# Side chains at the interface between a minibinder and a radical SAM-linked protein

The target is a radical SAM-linked protein from Synergistales, or possibly one domain of it: MIVRILYEKLGPVCFVPHVEMPTLFSRSMRRAGIRQTFTEGMSPHPKISLGPPLPVGVFSLCELADLWLDEEDPSCMDRLNDYLPEGLRVKRACRADGRSLSKSCDGAQYLLCFKVNEMSKAAAGILSSRVEKIGPSSVGKCLDVIMLKPYEASPAMFVKLLSSEGVISSWGDIRIVRTKLGRWDGHEVISLL

The starting design is an 80-residue minibinder: MSFMEERRQRLIAFFQEALKIYGKDPKKAKAIREIIEALKKGQWEKAFFILMQPENYEAAKKAEKILRKRFPEFRHFSVF

The structures and outcomes described here are all computed, and none has been checked by experiment.

The site is largely hydrophobic, with charged residues among the apolar ones. The binder's first helix lies against target residues including Val16, Pro17, Leu24 and Arg27. Its third helix meets the target's Phe15, Val56, Trp171 and Arg175, and its C-terminal loop reaches Pro17 and Val56. Each variant is made from, and compared with, the current lead, which is initially the starting design.

## The first helix and the C-terminus

The Phe3Ser variant shows a loss of predicted affinity. In the binder's first helix, Phe3 rests against the target's Val16, Thr23, Leu24 and Arg27, whereas the serine variant cannot be placed reliably. A small hydroxyl side chain probably covers too little of this patch, and Phe3 stays.

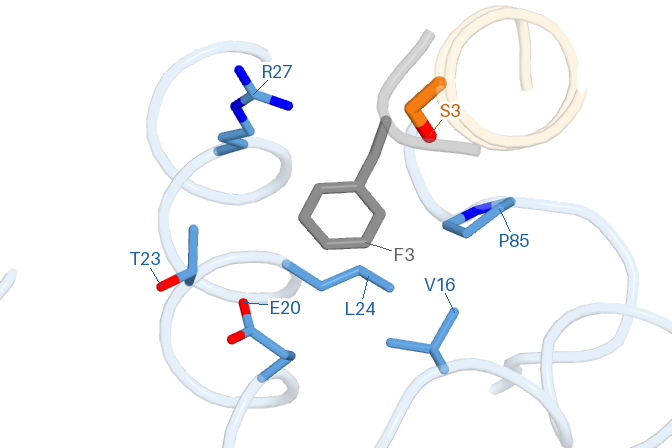
Phe3Ser beside target Val16, Thr23, Leu24 and Arg27, with the old side chain gray, the new one orange and target residues blue. Throughout, dashed lines are the polar contacts of just the one model drawn; the text follows the consensus of the predictions, so the two can differ.

With Met4Ala and Phe80Tyr both included, the binder is expected to underperform the current lead. Met4 nestles among the target's Pro12, Val13, Val16 and Pro85, and the binder's terminal Phe80 touches target Val56. The variant has no dependable bound model. Alanine removes hydrophobic bulk and tyrosine adds a polar group, but their effects cannot be separated, and neither is kept.

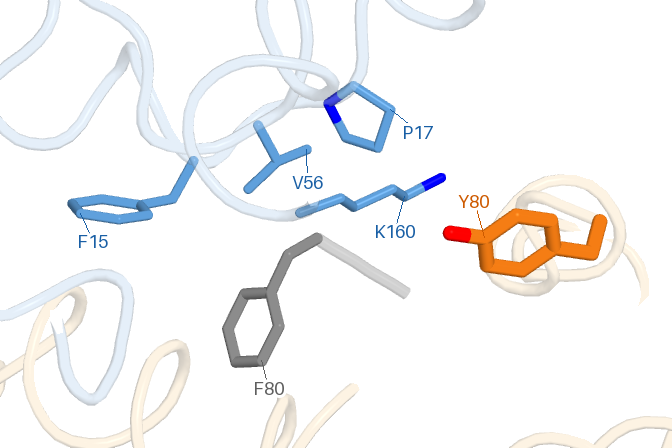
Phe80Tyr, with the variant laid onto the earlier design's pose, near target Phe15, Pro17, Val56 and Lys160.

## The third helix opposite target Phe15 and Val56

In the third helix, Phe48Arg strengthens predicted binding. The phenylalanine lies against the target's Phe15, Val56, Gly57 and Trp171, while the arginine sits near target Arg175, where like charges would normally repel. The binder's Glu45, Phe49 and Phe80 also lose their packing with target Phe15, Trp171 and Val56, respectively.

Meanwhile, binder Arg7 gains a hydrogen bond to the backbone of target Phe15. That may compensate, although the contacts at position 48 itself do not explain the gain. This variant becomes the current lead.

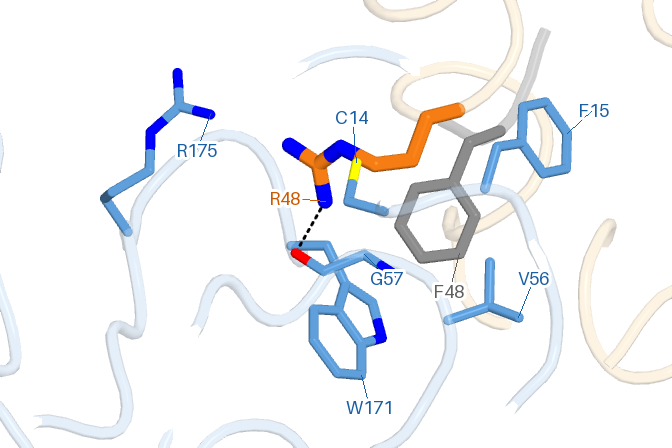
Phe48Arg among target Phe15, Val56, Gly57, Trp171 and Arg175.

The Arg48Tyr variant gives a large loss of predicted affinity. It removes the positive charge near target Arg175 and offers a ring to a hydrophobic surface, yet no trustworthy bound arrangement emerges. There are therefore no new contacts to explain the result, and the current lead keeps Arg48.

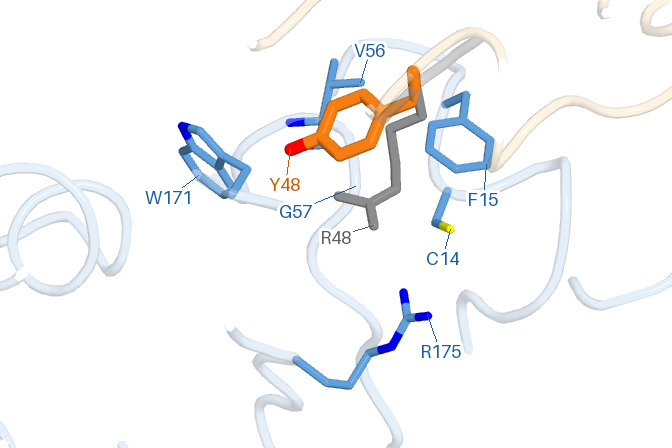
Arg48Tyr facing target Phe15, Val56, Trp171 and Arg175.

When Arg48Tyr comes together with Arg75Lys, the binder is predicted to outbind the current lead by a wide margin. Tyr48 now settles against the target's Phe15 and Val56, the like-charge pairing is gone, and binder Glu45 regains its contact with Phe15. Position 75, in the binder's C-terminal loop, makes no lasting target contact as either arginine or lysine.

Only Arg75Lys distinguishes this variant from the previous one, so it matters when Tyr48 is present, though the contacts do not reveal why. Both substitutions pass into the current lead.

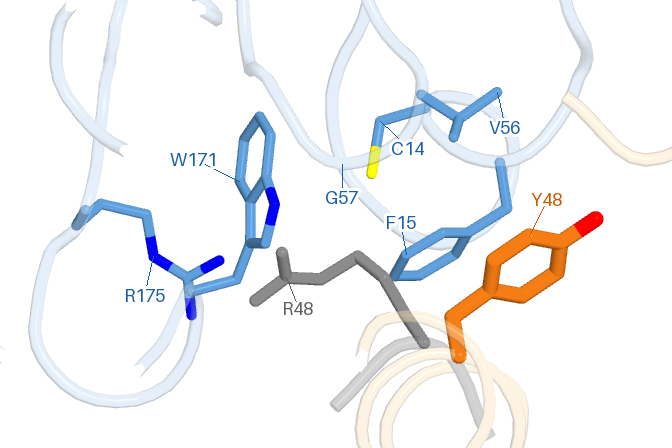
Arg48Tyr in the double variant, with target Phe15, Val56, Trp171 and Arg175.

At the same helix position, Tyr48Glu greatly weakens modelled binding. The tyrosine's packing gives way to glancing contact with the target's Cys14, Phe15 and Gly57, and binder Glu45 loses both its Phe15 contact and its salt bridge to target Arg175. The binder's Leu11 and Leu51 now reach Phe15, and its Pro54 reaches target Ser170, suggesting a shifted interface. A carboxylate probably suits this apolar surface poorly, and Tyr48 stays.

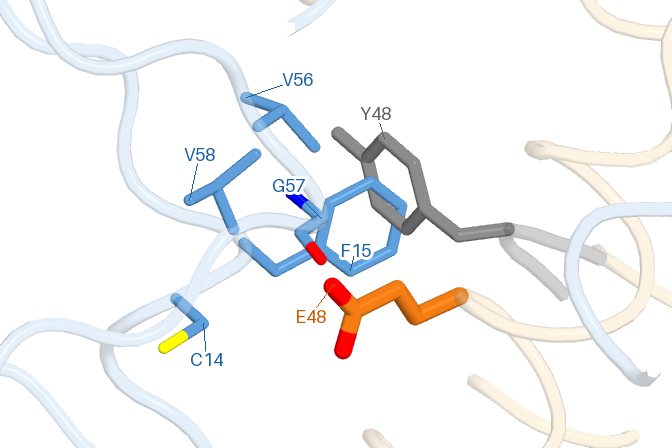
Tyr48Glu next to target Cys14, Phe15, Val56 and Gly57.

## Around target Pro17 and Phe15

The Ser78Phe variant brings a steep drop in predicted affinity. Ser78, in the binder's C-terminal loop, fits against target Pro17, and with phenylalanine the binder's placement becomes uncertain. A bulky ring may lack room where the loop approaches the target so closely. The serine is retained.

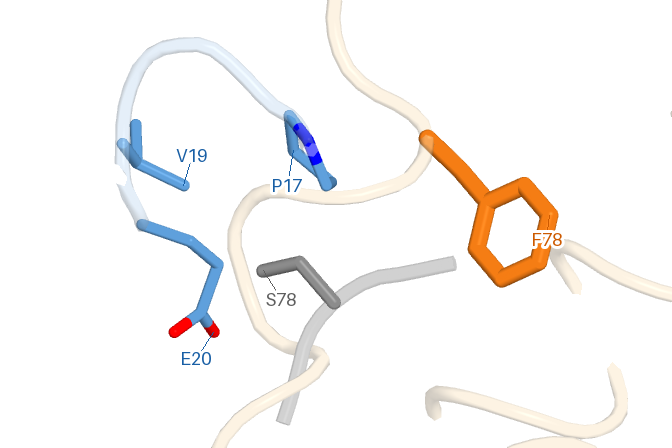
Ser78Phe, with the variant laid onto the earlier design's pose, beside target Pro17, Val19 and Glu20.

Carrying Tyr48Lys, the binder is expected to fall far short of the current lead. Lysine still meets target Phe15 but exchanges Val56 for Gly57, and binder Glu45 loses its own Phe15 contact. A flexible chain may cover this surface less well than tyrosine in this background. Aromaticity cannot be the whole explanation, since arginine earlier outranks phenylalanine. Tyr48 remains.

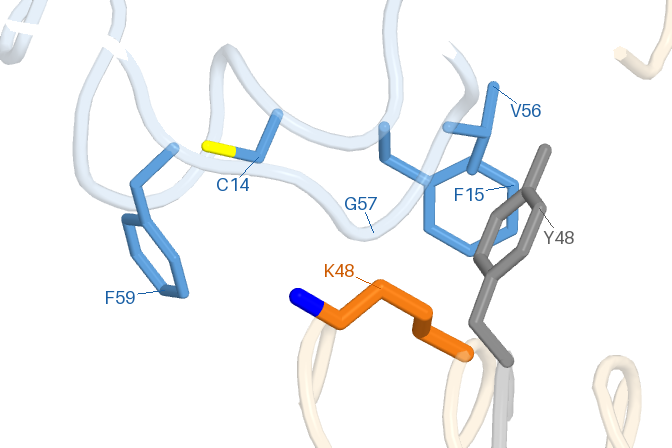
Tyr48Lys against target Phe15, Val56 and Gly57.

Back in the first helix, Arg7Tyr leaves predicted binding about as it is. Both side chains lie along the target's Val16 and Pro17. Tyrosine gives up the hydrogen bond to the backbone of target Phe15 and adds packing against target Glu20, plausibly an even trade. The current lead keeps Arg7.

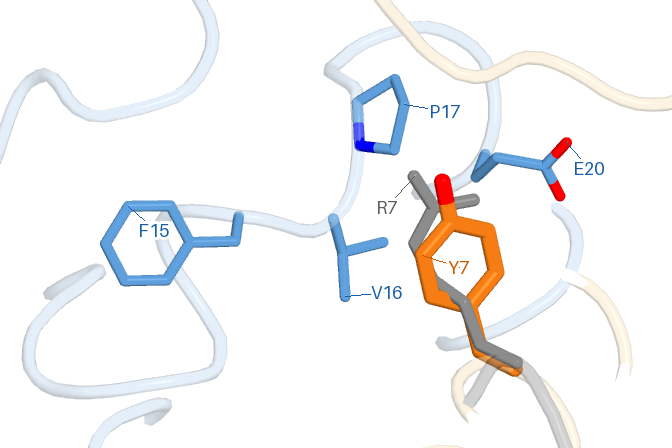
Arg7Tyr alongside target Phe15, Val16, Pro17 and Glu20.

## Around target Glu20 and Arg175

The variant combining Phe3Tyr and Phe77Pro shows a large loss of predicted affinity. Tyr3 keeps contact with the target's Val16, Leu24 and Arg27, loses Thr23 and forms a hydrogen bond to Glu20. In the binder's loop, Phe77 only grazes Glu20, and Pro77 has no persistent target contact.

The added hydroxyl might displace the ring, or proline might restrict the loop's backbone unfavorably. Either substitution could be responsible, and both are dropped. A new hydrogen bond does not guarantee a better design.

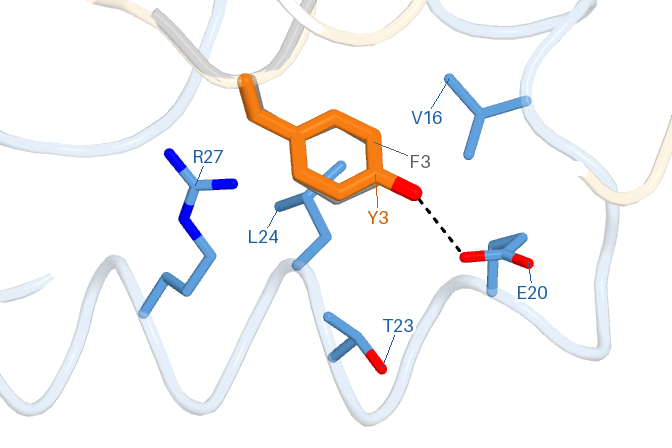
Phe3Tyr with target Val16, Glu20, Thr23, Leu24 and Arg27.

With Glu45Leu in its third helix, the binder is predicted to trail the current lead by a long way. Leucine preserves the packing against target Phe15 but cannot form the salt bridge with target Arg175. Because the substitution is made alone and the packing survives, it points fairly directly to the value of that charge pair. Glu45 stays.

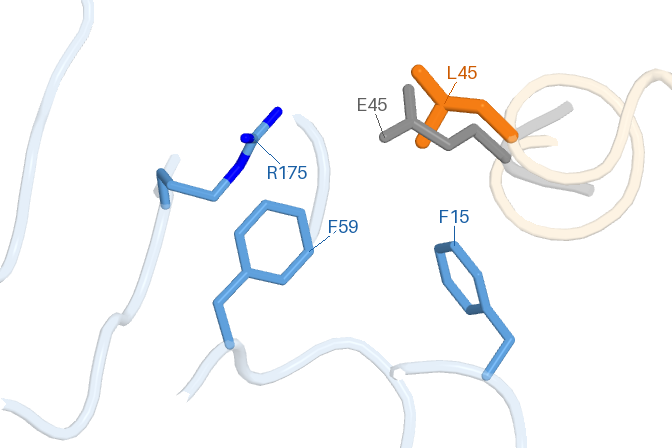
Glu45Leu near target Phe15, Phe59 and Arg175.

In the C-terminal loop, Phe77Leu strengthens computed binding. Leucine, like phenylalanine, merely brushes target Glu20, and the gains appear elsewhere: binder Arg7 forms a salt bridge with Glu20, and binder Ser78 comes to rest against it. Leucine's shape may let the loop and helix settle more closely around this glutamate. The variant becomes the current lead.

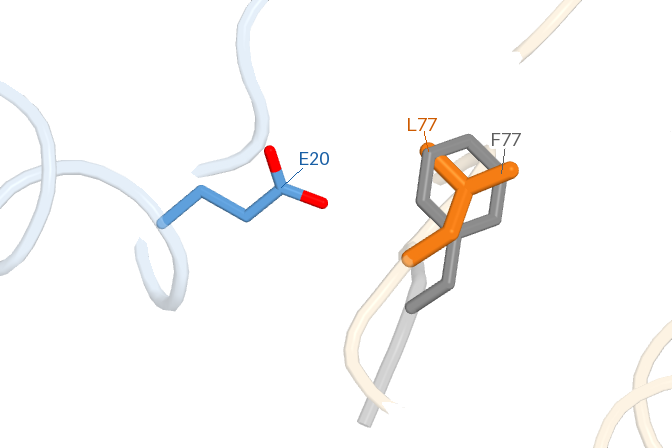
Phe77Leu beside target Glu20.

The variant pairing Arg7Tyr with Trp44Val suffers a large fall in predicted affinity. In the current lead, Arg7 bonds to the target's Phe15 backbone and Glu20 while lying over Val16 and Pro17. Trp44, in the third helix, covers target Pro12 and Phe15. No reliable complex is obtained for the variant.

It is tempting to blame the smaller valine, since Arg7Tyr alone is roughly neutral earlier. However, Arg7 has since acquired a salt bridge, so replacing it may now cost more. Neither substitution is kept.

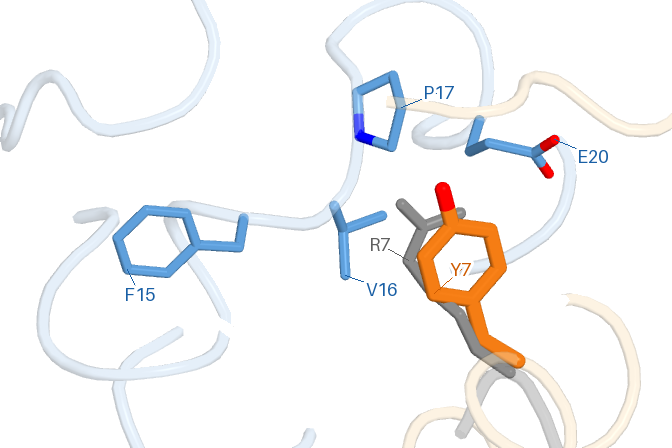
Arg7Tyr in the double variant, with target Phe15, Val16, Pro17 and Glu20.

With Leu77Val included, the binder is expected to bind far more weakly than the current lead. Both residues make only marginal contact with target Glu20, so the contacts do not explain the loss. Valine is shorter and branches next to the backbone, which might alter the loop's conformation. Leu77 stays.

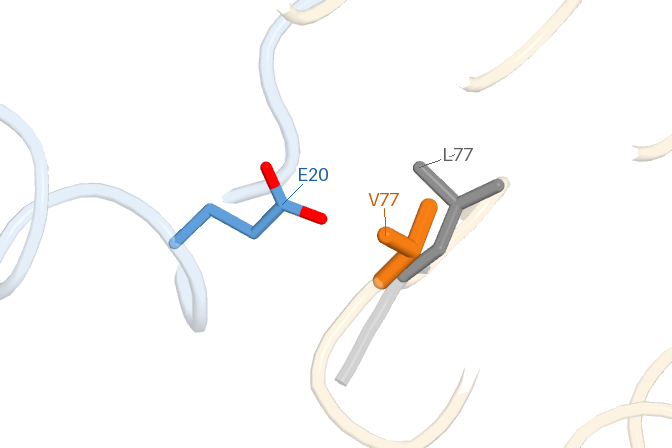
Leu77Val next to target Glu20.

## Along the target helix from Glu20 to Arg27

Near the binder's N-terminus, Phe3Leu sharply weakens predicted binding. Leucine holds on to the target's Leu24 and Arg27 but no longer reaches Val16 or Thr23. Hydrophobic character alone seems insufficient, and the ring's breadth probably matters for spanning the patch. Phe3 is retained.

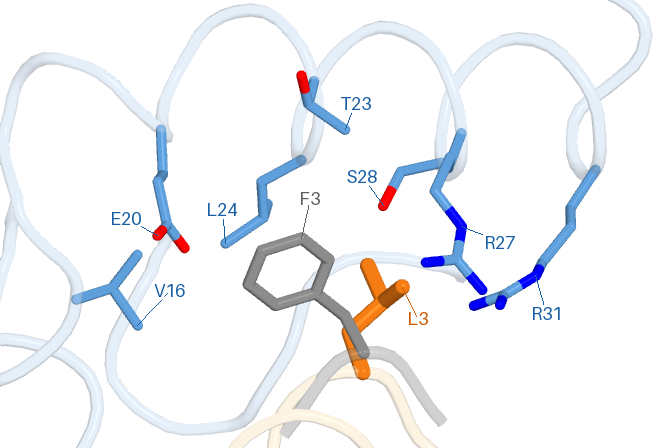
Phe3Leu among target Val16, Thr23, Leu24 and Arg27.

The Leu77Tyr variant gives a large loss of predicted affinity. Tyrosine skims target Glu20 much as leucine does, and binder Gln53 even gains a hydrogen bond to target Ser170. The contacts again leave the loss unexplained, though both aromatic residues tried here rank below leucine. The current lead is unchanged.

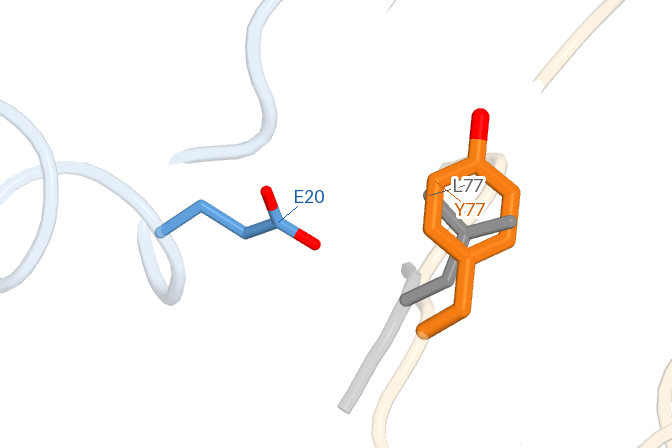
Leu77Tyr near target Glu20.

As long as it carries Phe3Ile, this binder is predicted to lag far behind the current lead. Isoleucine retains only target Leu24, losing Val16, Thr23 and Arg27. As with leucine, a compact aliphatic side chain apparently cannot stand in for the flat ring, so Phe3 stays.

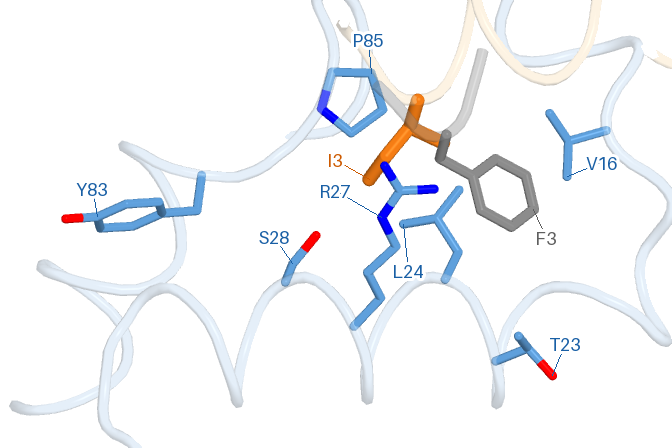
Phe3Ile facing target Val16, Thr23, Leu24 and Arg27.

At that same position, Phe3Asp greatly weakens modelled binding. Aspartate forms salt bridges with the target's Arg27 and Arg31, and binder Phe49 regains contact with target Trp171, but the ring's packing is gone. Surface charge pairs compete with water and probably cannot repay that loss of hydrophobic burial. The substitution is not kept.

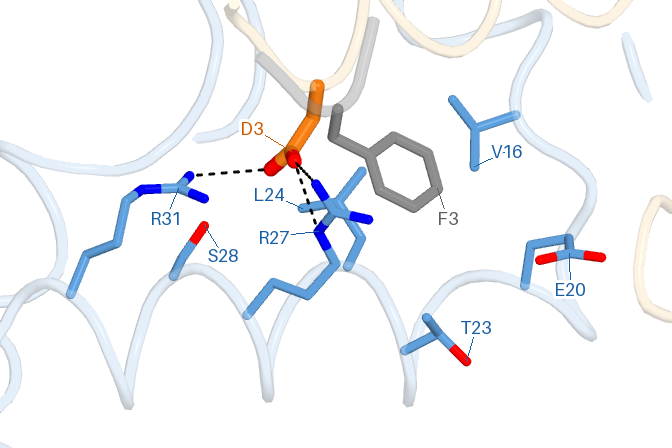
Phe3Asp with target Val16, Leu24, Arg27 and Arg31.

## The interface as a whole

The best design overall carries Phe48Tyr, Arg75Lys and Phe77Leu. It has a confidently modelled interface and is predicted to bind far better than the starting design.

Its sequence is: MSFMEERRQRLIAFFQEALKIYGKDPKKAKAIREIIEALKKGQWEKAYFILMQPENYEAAKKAEKILRKRFPEFKHLSVF

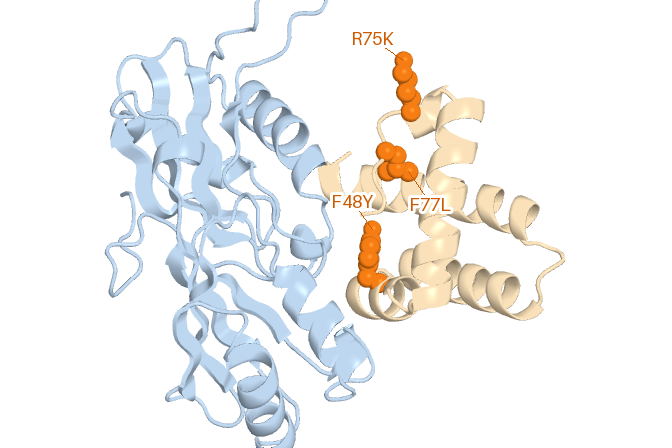
The whole final complex, with the target pale blue, the binder pale orange and the side chains that differ from the start as orange spheres.

In the binder's first helix, the predictions favor phenylalanine at position 3, spanning the target's Val16, Thr23, Leu24 and Arg27, over smaller polar, acidic or aliphatic residues. Arg7 engages the target's Phe15 backbone and Glu20, although tyrosine matches it before that salt bridge appears. Binder Met4 adds hydrophobic contact and Glu6 pairs with target Arg27, but neither is tested alone.

In the third helix, they favor glutamate at position 45, opposite target Arg175, and tyrosine at 48 against target Phe15 and Val56, provided binder Lys75 accompanies it. The binder's Trp44, Phe49 and Met52 supply the surrounding apolar contacts, whose individual worth is unresolved. With Lys75 present, glutamate and lysine at 48 are both disfavored.

In the C-terminal loop, they favor leucine at 77 over valine or an aromatic residue, and a small serine at 78 over a bulky ring. Across the interface, the predictions argue against giving up the Phe3 packing or the Glu45 salt bridge, and against assuming that a loop residue with little target contact is free to change.